Researcher: How does a small helical protein grip a surface that is mostly greasy side chains, with lysines scattered among them? The target is the HD subdomain of a metal-dependent phosphohydrolase from Cellulosilyticum, and the binder has 71 residues.

Target: MVYRIKQFVWAMVAKMSIEEKEFVNHYLSEKEKELFYKLRVYEQKHSLRVANALKKRAGKDQQVEYIRLGLLHDIGKSEYPLNPIEKSIIVVLDHLTKGKIQKMSHLKMVKCYYYHGNISYNLLSEAGDYNLLFLEAIKDHHSAKETSNSLLKALKECDDLS

Starting binder: SARERREREMREILREFMRVARGFPRLLEQYERNERAGNHVGQARVYRKMQAALRQMYALLQRLAAVQAQQ

Here is the predicted structure of the unmutated complex.
């Protein structure tokens, strides 16, 4: 808990390297880049870590889809951006309340932490045509429900490892 | 040393942060009880206490970031 709090506060100084930006720009369309770069830098770095983890799990013909899944899964956080301090608070309170703080849905930190999957789904649905399993994976990646959707399963595992 | 003082101050800040945070589940339970009872005055009073706790947690982590930046 204390280590994770320190880790989140430290992320306030994070930067994207030229190489990291080139990676993102290679895999995303112009519209998708617009959405991605609205994220705070530490959220961009998180999405990049998830995309790289997914890349390692992807079969030969799935790598582009898995990378794009990782890069795009959290874009809904741009609607209610949290700085690392706010993120640290909601993570601690989620743990201590066993998720019950979710009912305080008018709080910005609750909207971002619990509902960014739905927001991401809506943003992508407006931005273009996506495979339904891809959109489902993004919408539901914070859900505890069991799934047969292999994209969703892989995204959850890679997102949890961060 | 300056390093030791910094580390001690950071530990103290985190200890206080966790003290405030550990009190939050009880506030949430009180909020829920007042909501179920239709006690809007009590619900609003508890909500103000929850907001104060959130502001205190925020200020403590702001202070932590400032201490950490002193290199």
């Amino acid at each position: 808990m204390v280590y994770r709090i320190k880790q989140f506060v430290w992320a306030m100084v994070a930067k994207m390297s030229i190489e990291e930006k080139e990676f993102v720009n290679h895999y995303l369309s112009e519209k998708e880049k617009e959405l991605f770069y609205k994220l705070r830098v530490y959220e961009q770095k998180h999405s990049l870590r998830v995309a790289n983890a997914l890349k390692k799990r992807a079969g030969k013909d799935q790598q582009v889809e898995y990378i794009r899944l990782g890069l795009l899964h959290d874009i809904g956080k741009s609607e209610y951006p949290l700085n690392p301090i706010e993120k640290s608070i909601i993570v601690v309170l989620d743990h201590l309340t066993k998720g019950k703080i979710q009912k305080m849905s008018h709080l910005k930190m609750v909207k971002c932490y619990y509902y960014h999957g739905n927001i991401s789904y809506n943003l992508l649905s407006e931005a273009g045509d996506y495979n339904l399993l891809f959109l489902e994976a993004i919408k539901d990646h914070h859900s505890a429900k069991e799934t047969s959707n292999s994209l969703l399963k892989a995204l959850k595992e890679c997102d949890d490892l961060s | 040393s300056a390093r030791e003082r910094r580390e001690r101050e950071m530990r103290e800040i985190l200890r206080e942060f966790m003290r405030v945070a550990r009190g939050f589940p009880r506030l949430l339970e009180q909020y829920e009880r007042n909501e179920r009872a239709g006690n809007h005055v009590g619900q609003a009073r508890v909500y103000r206490k929850m907001q104060a706790a959130l502001r205190q947690m925020y200020a403590l982590l702001q202070r932590l970031a400032a201490v950490q930046a002193q290199q």

Modeller: Its two helices lay nonpolar side chains against the target's, while binder Glu32 and Glu35 pair with target Lys103. All structures and changes in binding here are computed predictions, not measurements. Each trial is compared with the parent sequence, the best design so far.

Researcher: What does binder Leu14 to Met do, in the first helix?

Modeller: Computed binding stays level. Leucine packs against target Val2 and Lys6, and methionine against Val2 and Ile5, apparently an even trade. Leu14 stays.

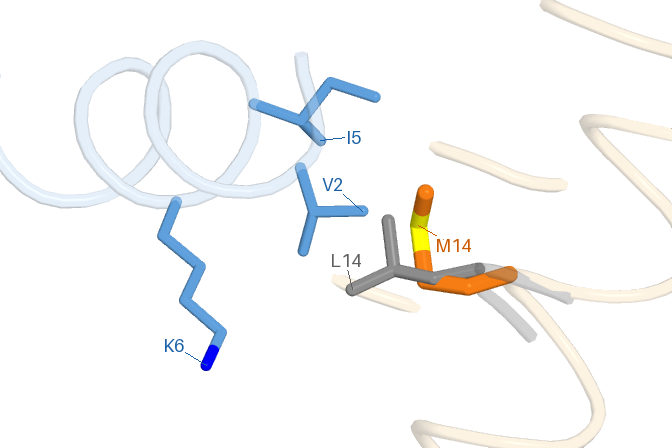
Leu14 to Met beside Val2, Ile5 and Lys6, with the old side chain gray, the new one orange and target residues blue. In every panel, a dashed line is a polar contact in that particular model; the text follows the consensus of the predictions, so the two can differ.

Researcher: And Gln68 to Ser, near the end of the second helix?

Modeller: It scores about the same as the parent sequence. Glutamine rests on target Trp10, whereas the shorter serine only grazes Val9, so that packing seems to matter little.

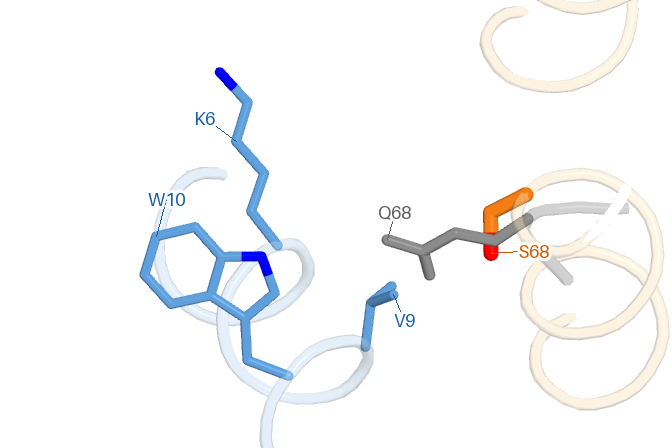
Gln68 to Ser near target Lys6, Val9 and Trp10.

Researcher: What about Gln68 to Glu?

Modeller: The modelled interaction gets stronger. Packing against target Trp10 gives way to a hydrogen bond, and the negative charge may also suit nearby target Lys6. Glu68 joins the parent sequence.

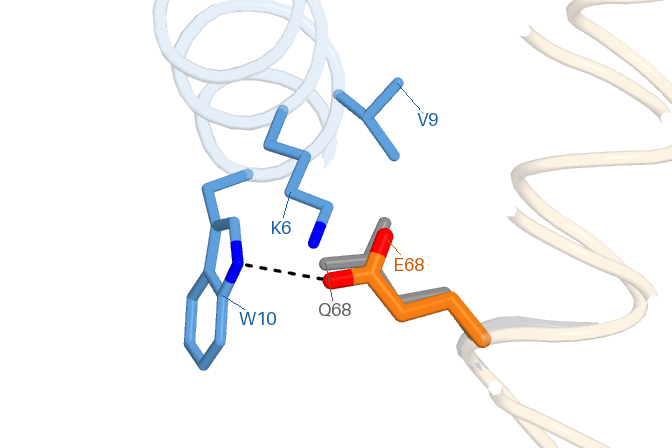
Gln68 to Glu near target Lys6, Val9 and Trp10.

Researcher: How do Ala21 to Trp, Arg22 to Tyr, Phe24 to Leu and Tyr31 to Ser fare together?

Modeller: Computed binding drops sharply, and no reliable pose emerges. In the parent sequence, Arg22 lies on target Leu96, Phe24 on Leu93 and Ile101, and Tyr31 on Met104. Ala21 skims target Val92, Leu93 and Leu96, where tryptophan may not fit, but no substitution can be blamed individually.

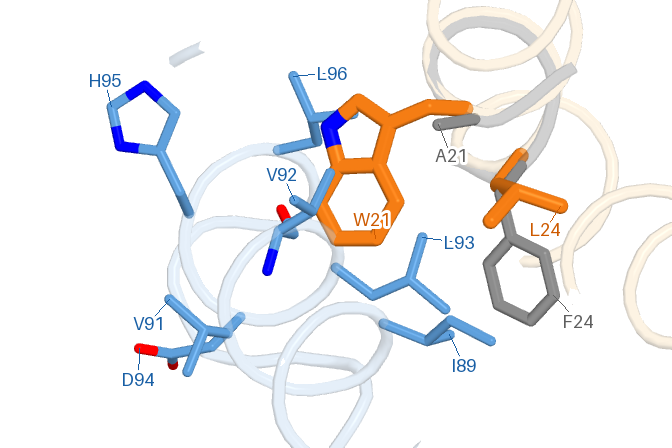
Ala21 to Trp and Phe24 to Leu, overlaid on the earlier pose near target Val92, Leu93 and Leu96.

Researcher: Suppose we combine Leu14 to Trp, Ala21 to Phe, Phe24 to Met and Glu32 to Trp?

Modeller: That scores far below the parent sequence, with no dependable placement. Again a ring replaces Ala21 and Phe24 loses its own, while Glu32 gives up the charge that pairs with target Lys103. Crowding and lost contacts are both plausible causes.

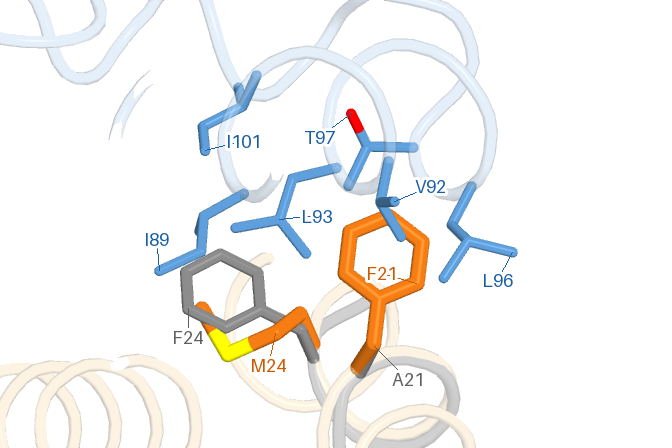
Ala21 to Phe and Phe24 to Met, overlaid on the earlier pose near target Val92, Leu93, Leu96 and Ile101.

Researcher: What happens with Phe17 to Leu, Tyr47 to Asn, Met57 to Phe and Leu61 to Met?

Modeller: The modelled interaction gets much weaker. Phe17 covers target Ile89 and Val92, but leucine makes no lasting contact. Phe57 takes up those residues and leaves target Leu93, which Met57 touches. Asn47 keeps the hydrogen bond to target His106 without tyrosine's packing, and Met61 still meets Ile85. The nonpolar core probably fits less well overall.

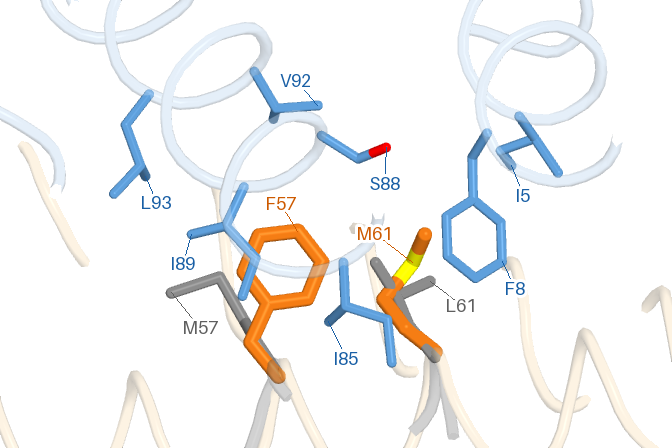
Leu61 to Met and Met57 to Phe near target Ile85, Ile89, Val92 and Leu93.

Researcher: And Leu14 to Met, now with Glu68 present?

Modeller: Computed binding again holds steady. Contact shifts from target Val2 to Ile5, suggesting that either nonpolar side chain serves.

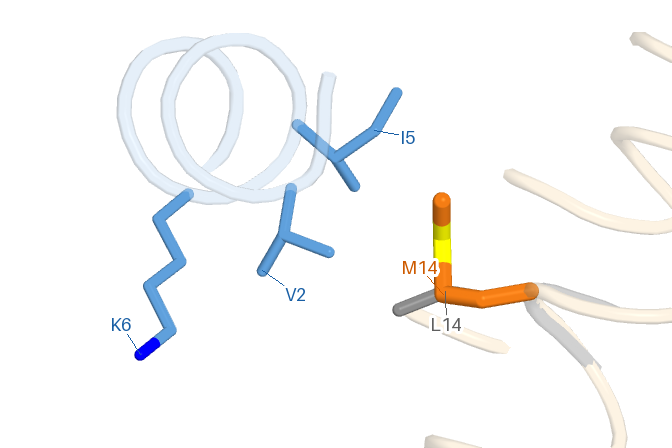
Leu14 to Met beside target Val2, Ile5 and Lys6.

Researcher: What of Met50 to Leu, Met57 to Trp, Leu61 to Tyr and Gln62 to Tyr?

Modeller: Computed binding goes far down, and the binder's position becomes uncertain. The original residues pack against target Met104, Ile89, Leu93 and Ile85. The added rings may overfill this face of the second helix, though their effects cannot be separated.

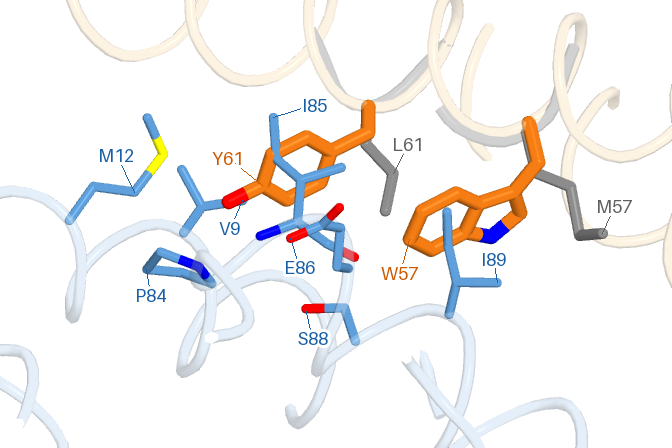
Met57 to Trp and Leu61 to Tyr, overlaid on the earlier pose near target Ile85, Ser88 and Ile89.

Researcher: How about Gly23 to Arg, Pro25 to Thr, Val46 to Ile and Tyr47 to Glu?

Modeller: The variant scores level with the parent sequence and is not kept. Binder positions 23 and 46 make no steady target contact either way. Thr25 retains target Thr97 but loses Leu96, which binder Met18 picks up. Glu47, like tyrosine, packs on target Met104 and hydrogen-bonds to His106, so the ring looks dispensable.

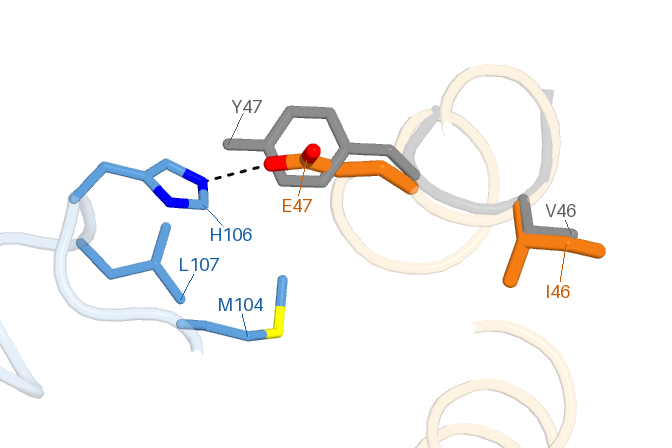
Tyr47 to Glu and Val46 to Ile near target Met104, His106 and Leu107.

Researcher: What does Tyr58 to Lys do alone?

Modeller: The modelled interaction gets weaker. Tyrosine hydrogen-bonds to target Asn83 and packs against Ile85, Glu86 and Ile89. Lysine forms a salt bridge with Glu86 and still touches Ile89, but that apparently cannot replace the ring's broad coverage and hydrogen bond.

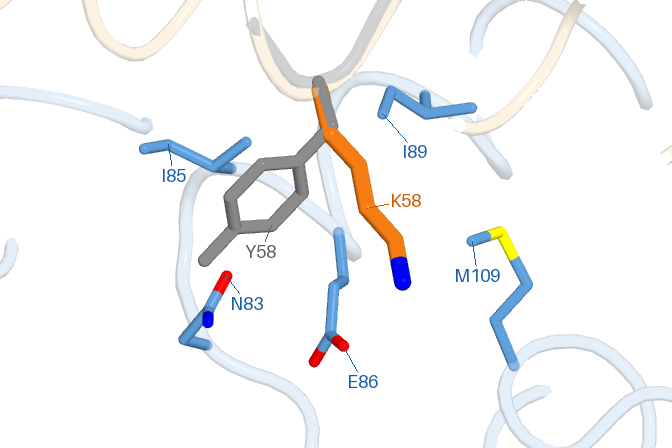
Tyr58 to Lys near target Asn83, Ile85, Glu86 and Ile89.

Researcher: And Met10 to Glu, Pro25 to Asn, Ala37 to His and Tyr47 to Glu?

Modeller: Computed binding goes up, and all four enter the parent sequence. Met10 only brushes target Lys6, while Glu10 forms a salt bridge with it. Asn25 keeps target Thr97 and cedes Leu96 to binder Met18, Glu47 holds target Met104 and His106, and His37 makes no steady contact. Extra negative charge may suit this lysine-rich site, but the gain belongs to the group.

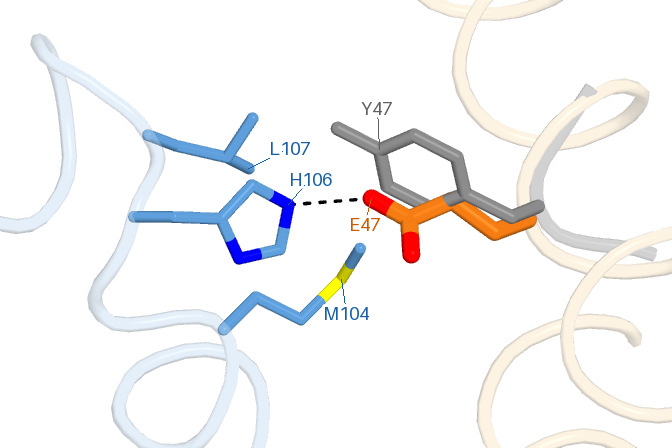
Tyr47 to Glu near target Met104, His106 and Leu107.

Researcher: What follows from Gln62 to Phe?

Modeller: Computed binding is essentially unchanged. Phenylalanine packs against target Ile85, which glutamine now hardly reaches. Binder Tyr58 and Leu61 already cover that residue, perhaps leaving little to gain, and Gln62 stays.

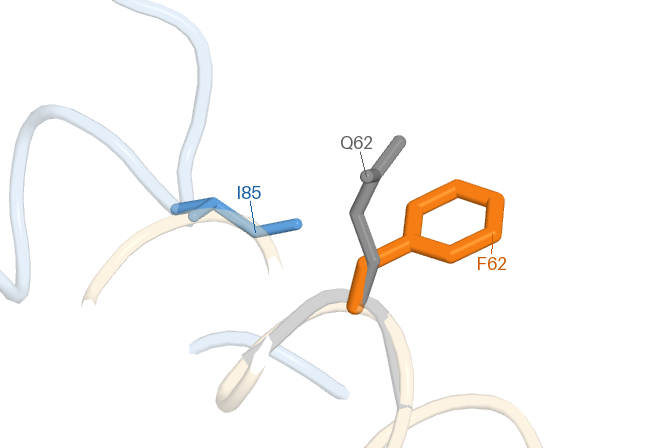
Gln62 to Phe beside target Ile85.

Researcher: How do Ala21 to Asp, Leu28 to Ser, Glu35 to Lys and Leu61 to Gly fare?

Modeller: They score far below the parent sequence, with no trustworthy pose. Leu28 normally nestles among target Thr97, Lys100, Ile101 and Met104, and Leu61 against Phe8 and Ile85. Both shrink, Asp21 puts charge by a nonpolar patch, and Lys35 could repel target Lys103. Any of these might contribute.

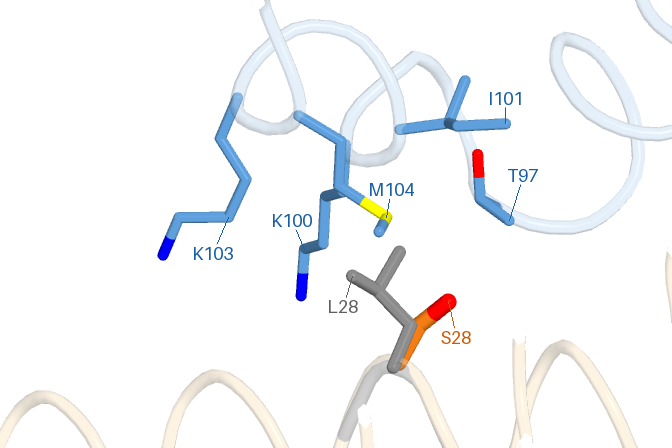
Leu28 to Ser, overlaid on the earlier pose near target Thr97, Lys100, Ile101 and Met104.

Researcher: What if Glu68 goes back to Gln?

Modeller: Computed binding hardly moves, and Glu68 stays. In this parent sequence it bridges to target Lys6 and packs on Val9, both of which glutamine only grazes. Its earlier advantage may fade because binder Glu10 also pairs with Lys6.

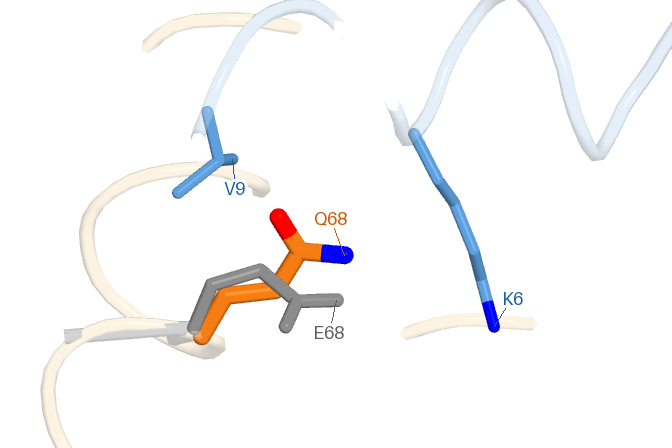
Glu68 to Gln near target Lys6 and Val9.

Researcher: And Glu10 to Gly?

Modeller: The modelled interaction is about as strong, although the salt bridge to target Lys6 disappears. Binder Glu68 may cover the loss, so this bridge alone does not explain the earlier group's gain. Glu10 is retained.

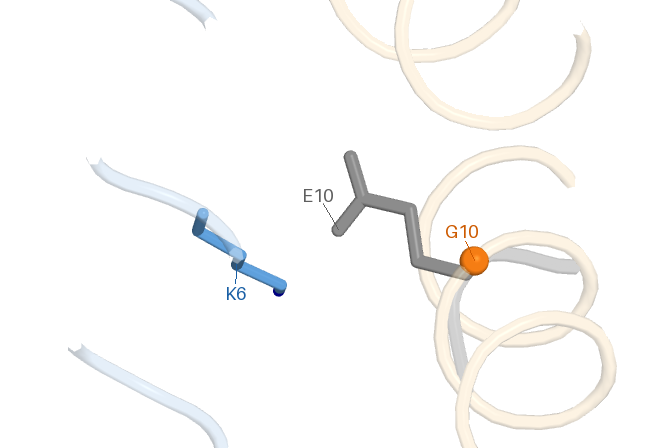
Glu10 to Gly beside target Lys6.

Researcher: What about Leu28 to Arg, Glu35 to Gln, Glu47 to Thr and Tyr58 to Phe?

Modeller: Computed binding falls steeply. Arg28 loses target Ile101 and brings positive charge close to Lys100, while Gln35 loses the bridge to Lys103. Thr47 keeps its hydrogen bond to target His106 but leaves Met104, and Phe58 keeps its packing without the bond to Asn83. Poorer charge matching is a plausible cause, though not isolated.

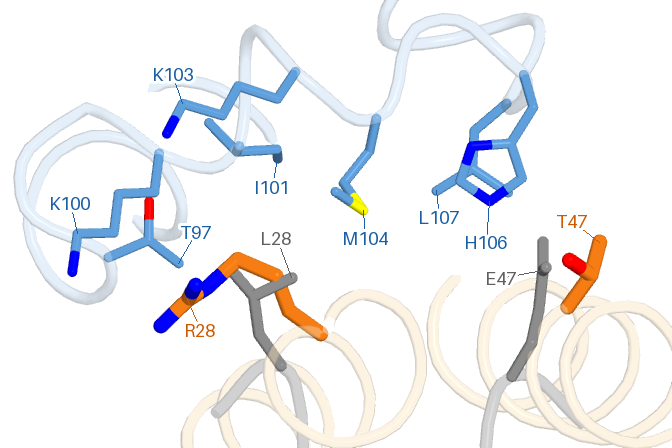
Leu28 to Arg and Glu47 to Thr near target Lys100, Ile101, Met104 and His106.

Researcher: Which design comes out best overall?

Modeller: The one carrying Glu10, Asn25, His37, Glu47 and Glu68. It scores far above the starting binder, and its predicted interface is confident.

Final binder: SARERREREEREILREFMRVARGFNRLLEQYERNERHGNHVGQARVERKMQAALRQMYALLQRLAAVEAQQ

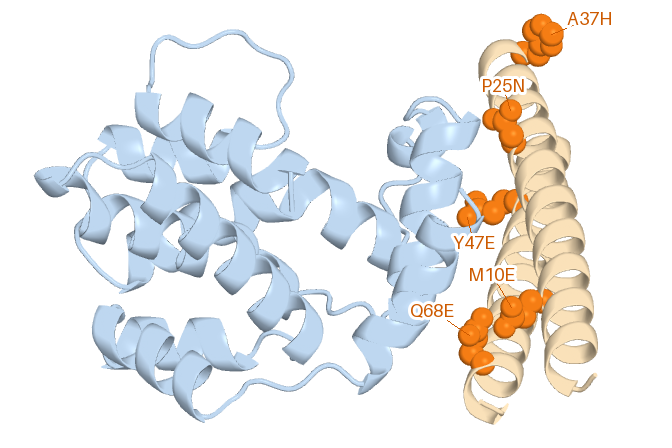
The final complex, with the target pale blue, the binder pale orange and side chains that differ from the start as orange spheres.

Researcher: So what does this target want from a binder?

Modeller: The predictions favor keeping the nonpolar core of binder Phe17, Phe24, Leu28, Met57 and Leu61, with small Ala21, although the evidence comes from grouped substitutions. The clearest single case is binder Tyr58, whose ring and hydroxyl fare better than lysine.

Around that core they favor acidic binder residues: Glu32 and Glu35 facing target Lys103, and Glu10 or Glu68 facing Lys6, where either may suffice. Binder position 47 accepts tyrosine or glutamate reaching target Met104 and His106, position 14 takes leucine or methionine, and a ring at 62 adds nothing evident. They disfavor combinations that crowd the core with large rings, strip away its packing, or put positive charge beside the target's lysines.